A leucine in one of the target's loops lies where the two chains of an antibody Fv meet, touched by side chains from both heavy and light. The target is a Rad60/SUMO-like domain-containing protein from Brassiceae.

Target sequence: MMRSKRCRAPQEKITLKVTNLEDEGKDVYEIGVHVHLERLMLDYCQRRNLDYTTLSFIFNGTFIRPLQTPAQLMMENDDIIDTVMDQGSAGTNEGTA

Starting Fv: VH: QVQLQESGPGLVKPSETLSLTCTVSGFSISGNYWHWVRQAPGKGLEWLGVIDGDNTTHYNTPFTSRLTISVDTSKNQFSLKLSSVTAADTAVYYCARDGTNSFDHWGQGTLVTVSS VL: EIVLTQSPDFQSVTPKEKVTITCRASQSAIKELHWYQQKPDQSPKLLIKHISTLESGIPSRFSGSGSGTDFTLTINSLEAEDAATYYCQQNLMTPFTFGQGTKLEIK

Predicted complex (target, then binder):
């Protein structure tokens, strides 16, 4: 007999760590595996009083897009998201890569 | 080749629900992001919302109470319902695929007129 | 919400001229900025993604550039078929937004 929908595991959450720009500390997040990562990225910027548009978030060498989810990127507990500062608004050649 | 096609009634009465379906061919609806965008006559483009193959959605703020986007993977379709429409909802409605964080495939568009 | 403001709203140009259309964002450092072409009675078509990457099948006379808050679509040596409305668009932050459009006519 096929497994009923009532037998599915509850909505899965994982713990992710975001490295910050200024120190070796990591901000810890708990997020559902089917939640858009934009939520985490905006929360990080709000907590740190950073301009979301000036940062890029990186997982496994690839920029995270706002609509990607932890499940889509195959993230696991304690995985690390790196941050990099894009260039400031005044210069040319800003935000290369 | 990927093709998107909108279908649904072209005329909707005020206060009723606008309902459209986008049929996707040449590509599986799973693993991609599917958007609705509209354009009032003579005006610019307005993003309405997005759904992925896992039924995760995000709606543009003015539409959060009226808009429902859903996916039917067995039919390779996704749908839009917009409740309580007014004349301000008269527009050409487009479905679009988001492949690389940009809208790389668009349906031909369907005009929906809201009129008594 | 990131507001995109295009300039000019309308431009009439002679064939073979170079055209520059600008898009200014209300917030800085937008990397997910894209350009679309919409010919009369047609769907939008993606021209340039990620500021400067030309979409497959798009003529090389189109190019994109910019950084920070200021972005430019350039059309070198205009063709008659380029008469259209052009939109910039951002996918960096929801809600995703479009510029108001720039209508381009060929004399």
């Amino acid at each position: 007999m096929m497994r009923s929908k009532r037998c599915r595991a509850p909505q899965e959450k994982i713990t992710l760590k975001v490295t910050n720009l200024e120190d070796e500390g990591k901000d810890v997040y708990e997020i559902g595996v089917h939640v858009h990562l934009e939520r985490l990225m905006l929360d990080y910027c709000q907590r740190r009083n950073l301009d979301y548009t000036t940062l890029s978030f990186i997982f496994n060498g690839t920029f995270i897009r706002p609509l990607q989810t932890p499940a889509q990127l195959m993230m696991e507990n304690d995985d690390i998201i790196d941050t990099v500062m894009d260039q400031g608004s005044a210069g040319t050649n800003e935000g290369t890569a | 080749q990927v093709q998107l096609q909108e279908s649904g009634p072209g005329l909707v009465k005020p206060s009723e629900t606008l309902s459209l379906t986008c049929t996707v061919s040449g590509f599986s609806i799973s693993g991609n992001y599917w958007h609705w965008v509209r354009q009032a006559p003579g005006k610019g483009l307005e993003w309405l919302g997005v759904i992925d193959g896992d039924n995760t959605t995000h709606y543009n703020t003015p539409f959060t109470s009226r808009l429902t986007i859903s996916v039917d993977t067995s039919k390779n379709q996704f749908s839009l319902k917009l409740s309580s429409v007014t004349a301000a909802d008269t527009a050409v409605y487009y479905c679009a695929r988001d492949g690389t964080n940009s809208f790389d495939h668009w349906g031909q568009g369907t005009l929906v007129t809201v009129s008594s | 919400e990131i507001v995109l403001t295009q300039s000019p709203d309308f431009q009439s140009v002679t064939p073979k001229e170079k055209v520059t259309i600008t898009c200014r964002a209300s917030q800085s450092a937008i990397k997910e900025l894209h350009w679309y072409q919409q010919k009369p009675d047609q769907s939008p078509k993606l021209l340039i993604k990620h500021i400067s990457t030309l979409e497959s099948g798009i003529p090389s006379r189109f190019s994109g550039s910019g950084s920070g808050t200021d972005f430019t679509l350039t059309i070198n040596s205009l063709e008659a078929e380029d008469a259209a409305t052009y939109y910039c668009q951002q996918n960096l932050m929801t809600p995703f937004t479009f510029g108001q459009g720039t209508k381009l006519e060929i004399k």

Every structure and effect here comes from comparing computed models of the complex, and none is measured. Numbering is sequential along each chain. Binder residues are labelled heavy or light, and all others, including that leucine, L67, belong to the target. Each mutant is built on the best design so far, the reference, and compared with it.

## Mutant 1: heavy 57, light 31

The edits are T to D at heavy position 57, which grazes H36, and K to R at light position 31, which rests against D86. For this mutant, binding probably improves greatly, and it becomes the reference.

Light R31 forms a salt bridge with D86 and a hydrogen bond to S56, while heavy D57 stays marginal. Heavy Y33 and heavy D54 gain packing against Q72 and H34, respectively. Arginine's broad guanidinium can serve two partners at once, a plausible reason, though neither edit is tested alone.

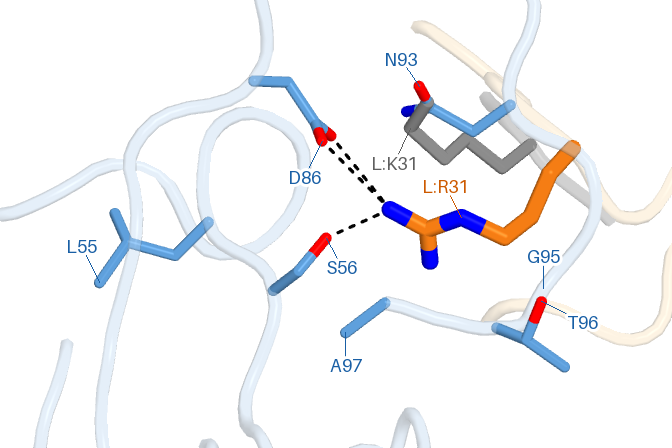
K to R at light position 31 near target S56 and D86, with the old side chain gray, the new one orange and target residues blue. In every panel, a dashed line is a polar contact in that particular model; some don't hold up in repeat predictions, and the text doesn't count them.

## Mutant 2: heavy 56, light 94

T to N at heavy position 56 comes with T to S at light position 94. The heavy threonine hydrogen-bonds to the H34 backbone and touches H36; the light one lies against E38, bonding through both backbone and side chain. The pair appears to impair predicted binding severely.

The model cannot place this mutant reliably, so there are no new contacts to read. Both edits remove a branch near the backbone that may hold a hydroxyl in position.

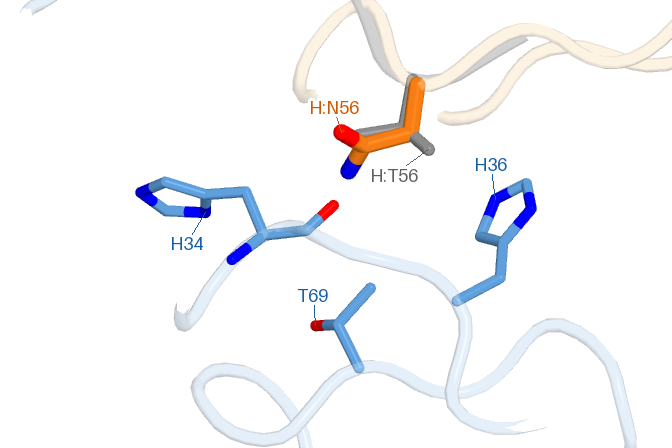
T to N at heavy position 56, with target H34, H36 and T69.

## Mutant 3: heavy 50, light 92

V to E at heavy position 50 replaces a neighbour of L67. L to Y at light position 92 replaces a residue that touches T53 and bonds to Y52 through its backbone. This binder is predicted to be a much weaker hit than the reference.

No dependable pose emerges. Burying a carboxylate beside a leucine is probably costly, and the tyrosine may also be too bulky.

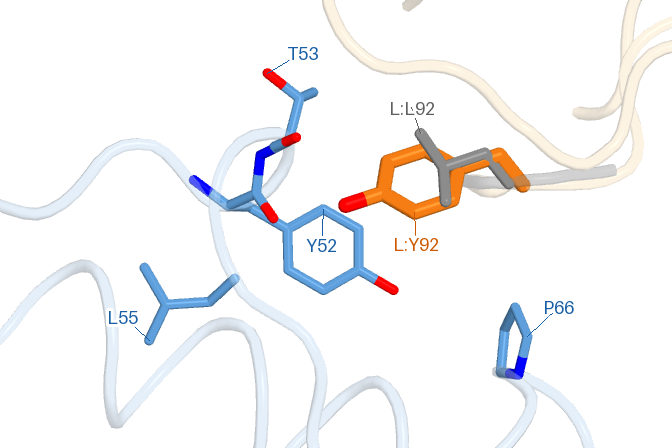
L to Y at light position 92, overlaid on the reference pose, with target Y52, T53 and P66.

## Mutant 4: heavy 57, light 94

D to T at heavy position 57 restores the starting residue at the fringe of H36, and T to S at light position 94 again alters the partner of E38. For predicted binding, the combination is strongly detrimental.

The placement is again uncertain. Both mutants with light S94 fare badly, suggesting that threonine's methyl matters beside E38, but each carries a second edit.

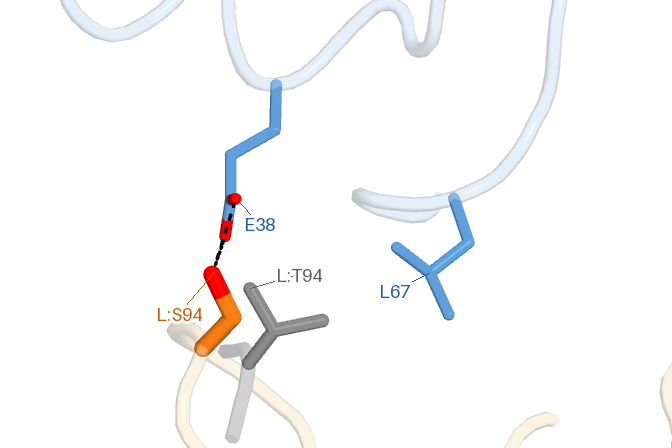
T to S at light position 94, with target E38 and L67.

## Mutant 5: heavy 33, light 92

Y to L at heavy position 33 replaces a ring that lies against L67 and Q72 and hydrogen-bonds to both. L to I at light position 92 reshapes the side chain touching T53. For this mutant, binding probably deteriorates sharply.

Heavy L33 retains only the L67 packing. Light I92 keeps the backbone bond to Y52 but leaves T53, and heavy S70 gains a bond to R6. Leucine likely supplies the hydrophobic part of tyrosine's role without the polar part.

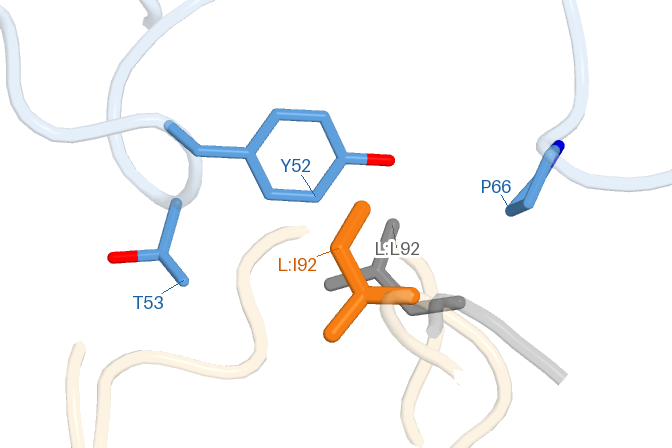
L to I at light position 92, with target Y52, T53 and P66.

## Mutant 6: heavy 52 and 57

D to N at heavy position 52 alters a hydrogen-bond partner of Q72, and D to K at heavy position 57 reverses a charge that skims H36. The edits appear to impair binding in the model.

Heavy N52 bonds to H36, Q72 and the L67 backbone, while heavy K57 remains peripheral. However, the pose moves, heavy Y33 loses its own bond to that backbone, and heavy D54 leaves H34. New hydrogen bonds may simply displace useful ones, and the lost negative charge may also count.

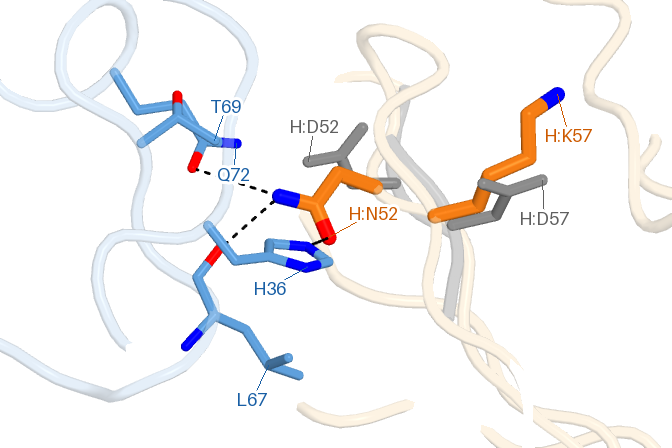
D to N at heavy position 52 and D to K at heavy position 57, with target H36, L67 and Q72.

## Mutant 7: light 51 and 96

I to T at light position 51 changes a residue with no consistent target contact, while F to A at light position 96 removes a ring from beside L67. This binder is expected to be a far weaker hit than the reference.

The model settles on no trustworthy arrangement. Alanine probably leaves L67 poorly covered, though an indirect effect of light T51 remains possible.

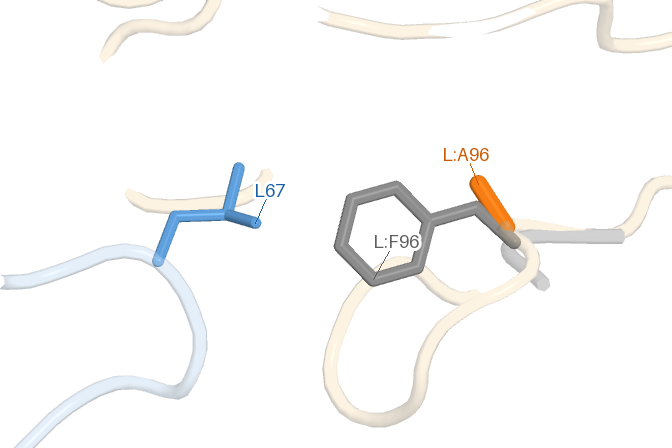
F to A at light position 96, overlaid on the reference pose, with target L67.

## Mutant 8: heavy 56, light 31

T to Q at heavy position 56 lengthens the residue meeting H34 and H36. R to H at light position 31 shortens the one linking S56 and D86. For modelled binding, these edits are highly detrimental.

Without a reliable pose, only chemistry offers a reason: histidine is mostly uncharged and unlikely to preserve the salt bridge, and glutamine may overshoot the H34 backbone.

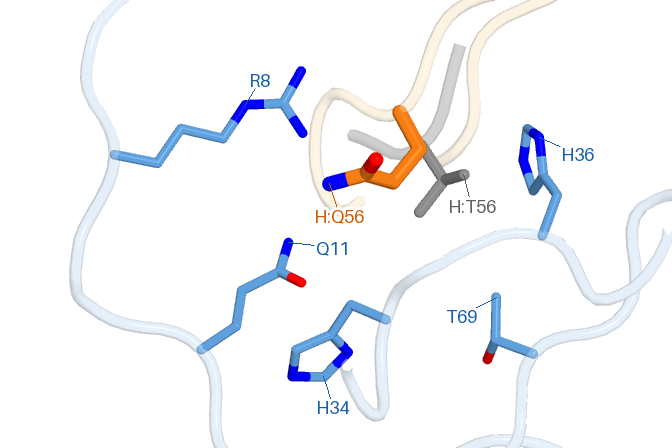
T to Q at heavy position 56, with target H34, H36 and T69.

## Mutant 9: heavy 101, light 91

N to G at heavy position 101 removes a side chain lying against R65, and N to D at light position 91 charges one that brushes P66. For this mutant, binding probably improves, and both edits enter the reference.

Heavy G101 only grazes R65, and light D91 still only brushes P66. The pose adjusts, bringing light I30 against T53, light S67 against S89 and light L92 against Y52, while heavy Y33 loses its bond to the L67 backbone. The edited residues' contacts do not explain the gain; the reseated light chain may.

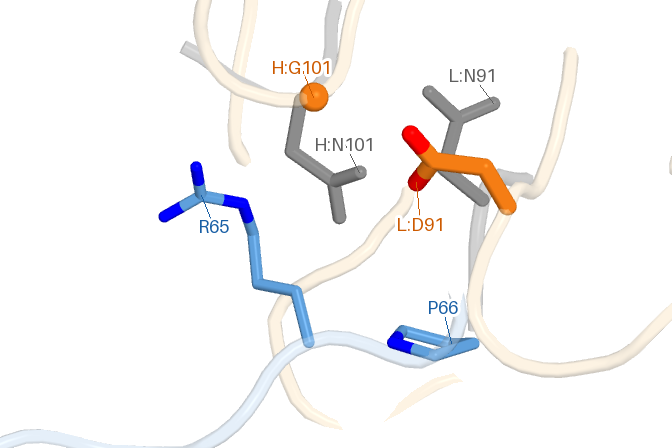
N to G at heavy position 101 and N to D at light position 91, with target R65 and P66.

## Mutant 10: heavy 55 and 56

N to H at heavy position 55 changes a residue whose backbone bonds to R8. T to Q at heavy position 56 again replaces the partner of H34 and H36. Together they appear to impair predicted binding greatly.

Heavy H55 touches R6 instead of bonding to R8, and heavy Q56 meets both target histidines without bonding to the H34 backbone. Those losses seem to outweigh gains in the altered pose, including a salt bridge from heavy D98 to R65.

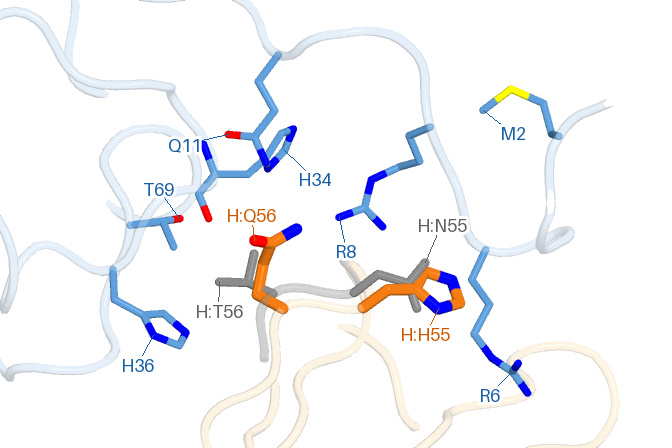
N to H at heavy position 55 and T to Q at heavy position 56, with target R6, R8, H34 and H36.

## Mutant 11: heavy 56 and 57

T to N at heavy position 56, the contact with the H34 backbone, joins D to T at heavy position 57, at the edge of H36. This binder is predicted to be a weaker hit than the reference.

Heavy N56 only skims its target neighbours, and heavy T57 stays marginal. As the Fv moves, heavy D98 pairs with R65, but heavy D54 releases R8 and H34. Heavy T56 plausibly steadies this whole CDR-H2 loop.

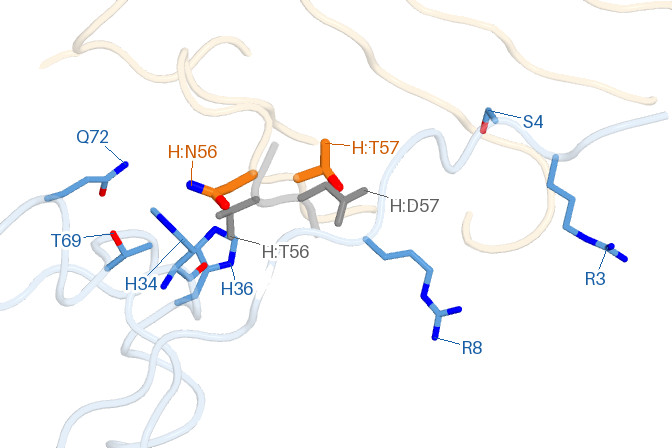
T to N at heavy position 56 and D to T at heavy position 57, with target R8, H34 and H36.

## Mutant 12: heavy 56, light 28

T to S at heavy position 56 trims the residue beside H34 and H36, and S to Q at light position 28 extends one that scarcely reaches T53. For predicted binding, the pair is about neutral, and the reference stands.

Heavy S56 keeps the H34 backbone bond and the H36 packing, while light Q28 settles against T53. A short hydroxyl side chain seems to offer what asparagine and glutamine lack, although other gains, such as a salt bridge from heavy D57 to R6, could mask a cost.

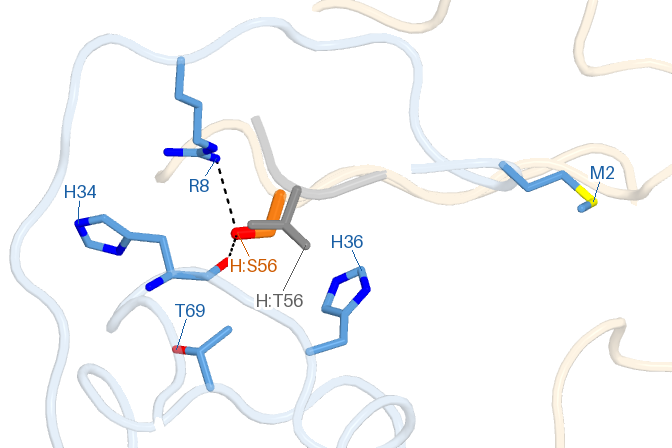
T to S at heavy position 56, with target H34, H36 and T69.

## Mutant 13: heavy 33, light 91

Y to P at heavy position 33 replaces the ring against L67 and Q72, and D to S at light position 91 changes a faint contact with P66. For this mutant, binding probably deteriorates substantially.

Heavy P33 holds no lasting contact, light S91 remains peripheral, and the pose changes. As in mutant 5, losing the tyrosine is the likely cost, and proline may also distort CDR-H1.

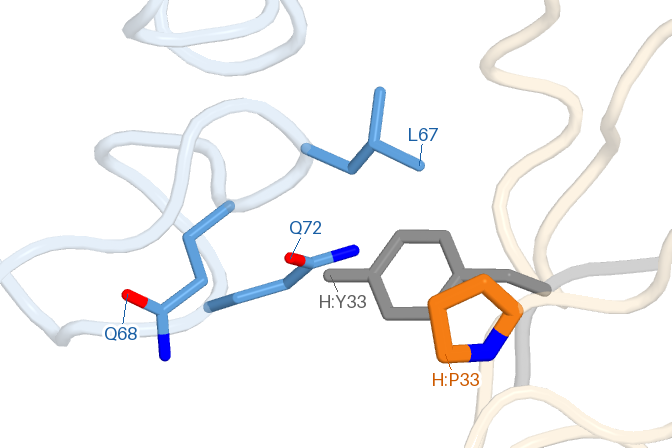
Y to P at heavy position 33, with target L67, Q68 and Q72.

## Mutant 14: heavy 99, light 30

The edits are G to K at heavy position 99, which brushes R65, and I to K at light position 30, which rests on T53. They appear to improve predicted binding, and this mutant becomes the reference.

Light K30 keeps T53, bonds to the L55 backbone and forms a salt bridge with D86, while heavy K99 has no stable partner. In the shifted pose, light R31 leaves F63 and light S67 leaves S89. Lysine's hydrocarbon stem and charged tip plausibly suit the patch around D86, though the two edits are not separated.

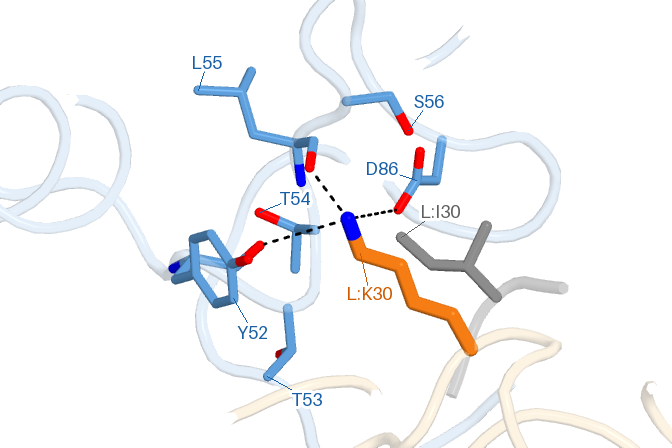
I to K at light position 30, with target T53, L55 and D86.

## Mutant 15: light 28 and 93

S to Y at light position 28 enlarges a residue just reaching T53, and M to E at light position 93 replaces one lying against Y52. This binder is expected to be a weaker hit than the reference.

Light Y28 covers T53 and T54, but light E93 only grazes E38, L42 and Y52. A carboxylate probably fits poorly beside two hydrophobic residues and another acid.

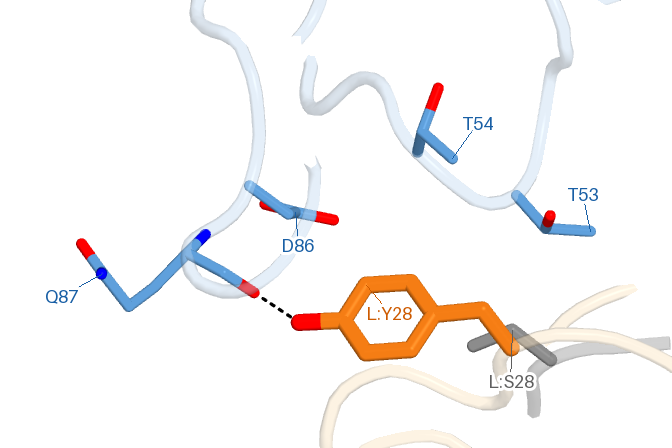
S to Y at light position 28, with target T53 and T54.

## What the predictions favor

Mutant 14 is the best overall, with predicted binding far better than the start. It carries heavy D57, K99 and G101, and light K30, R31 and D91.

Final Fv: VH: QVQLQESGPGLVKPSETLSLTCTVSGFSISGNYWHWVRQAPGKGLEWLGVIDGDNTDHYNTPFTSRLTISVDTSKNQFSLKLSSVTAADTAVYYCARDKTGSFDHWGQGTLVTVSS VL: EIVLTQSPDFQSVTPKEKVTITCRASQSAKRELHWYQQKPDQSPKLLIKHISTLESGIPSRFSGSGSGTDFTLTINSLEAEDAATYYCQQDLMTPFTFGQGTKLEIK

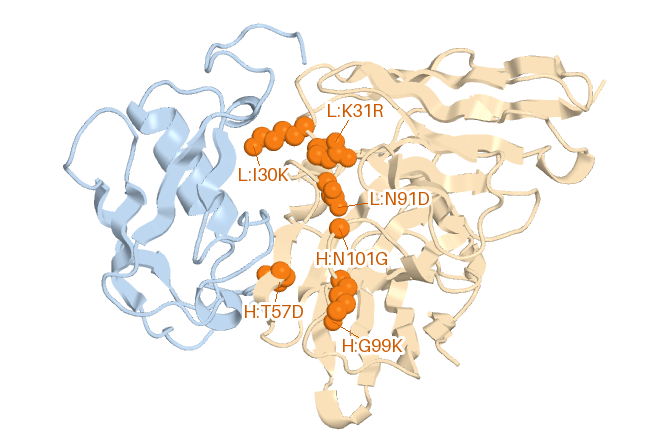
The final complex, with the target pale blue, the binder pale orange and side chains that differ from the start as orange spheres.

Because the edits come in pairs, preferences at single positions are inferences. The predictions favor a hydrophobic surround for L67, built from heavy V50, light F96 and heavy Y33, which joins heavy D52 in hydrogen-bonding to Q72. Around that core, they favor threonine or serine at heavy 56 for the H34 backbone, threonine at light 94 for E38, and nonpolar light L92 and M93 against T53 and Y52. Near D86, they favor long, positive side chains at light 30 and 31.

They disfavor removing either aromatic ring beside L67, placing acids at heavy 50 or light 93, putting amides at heavy 56, and trimming light T94 to serine.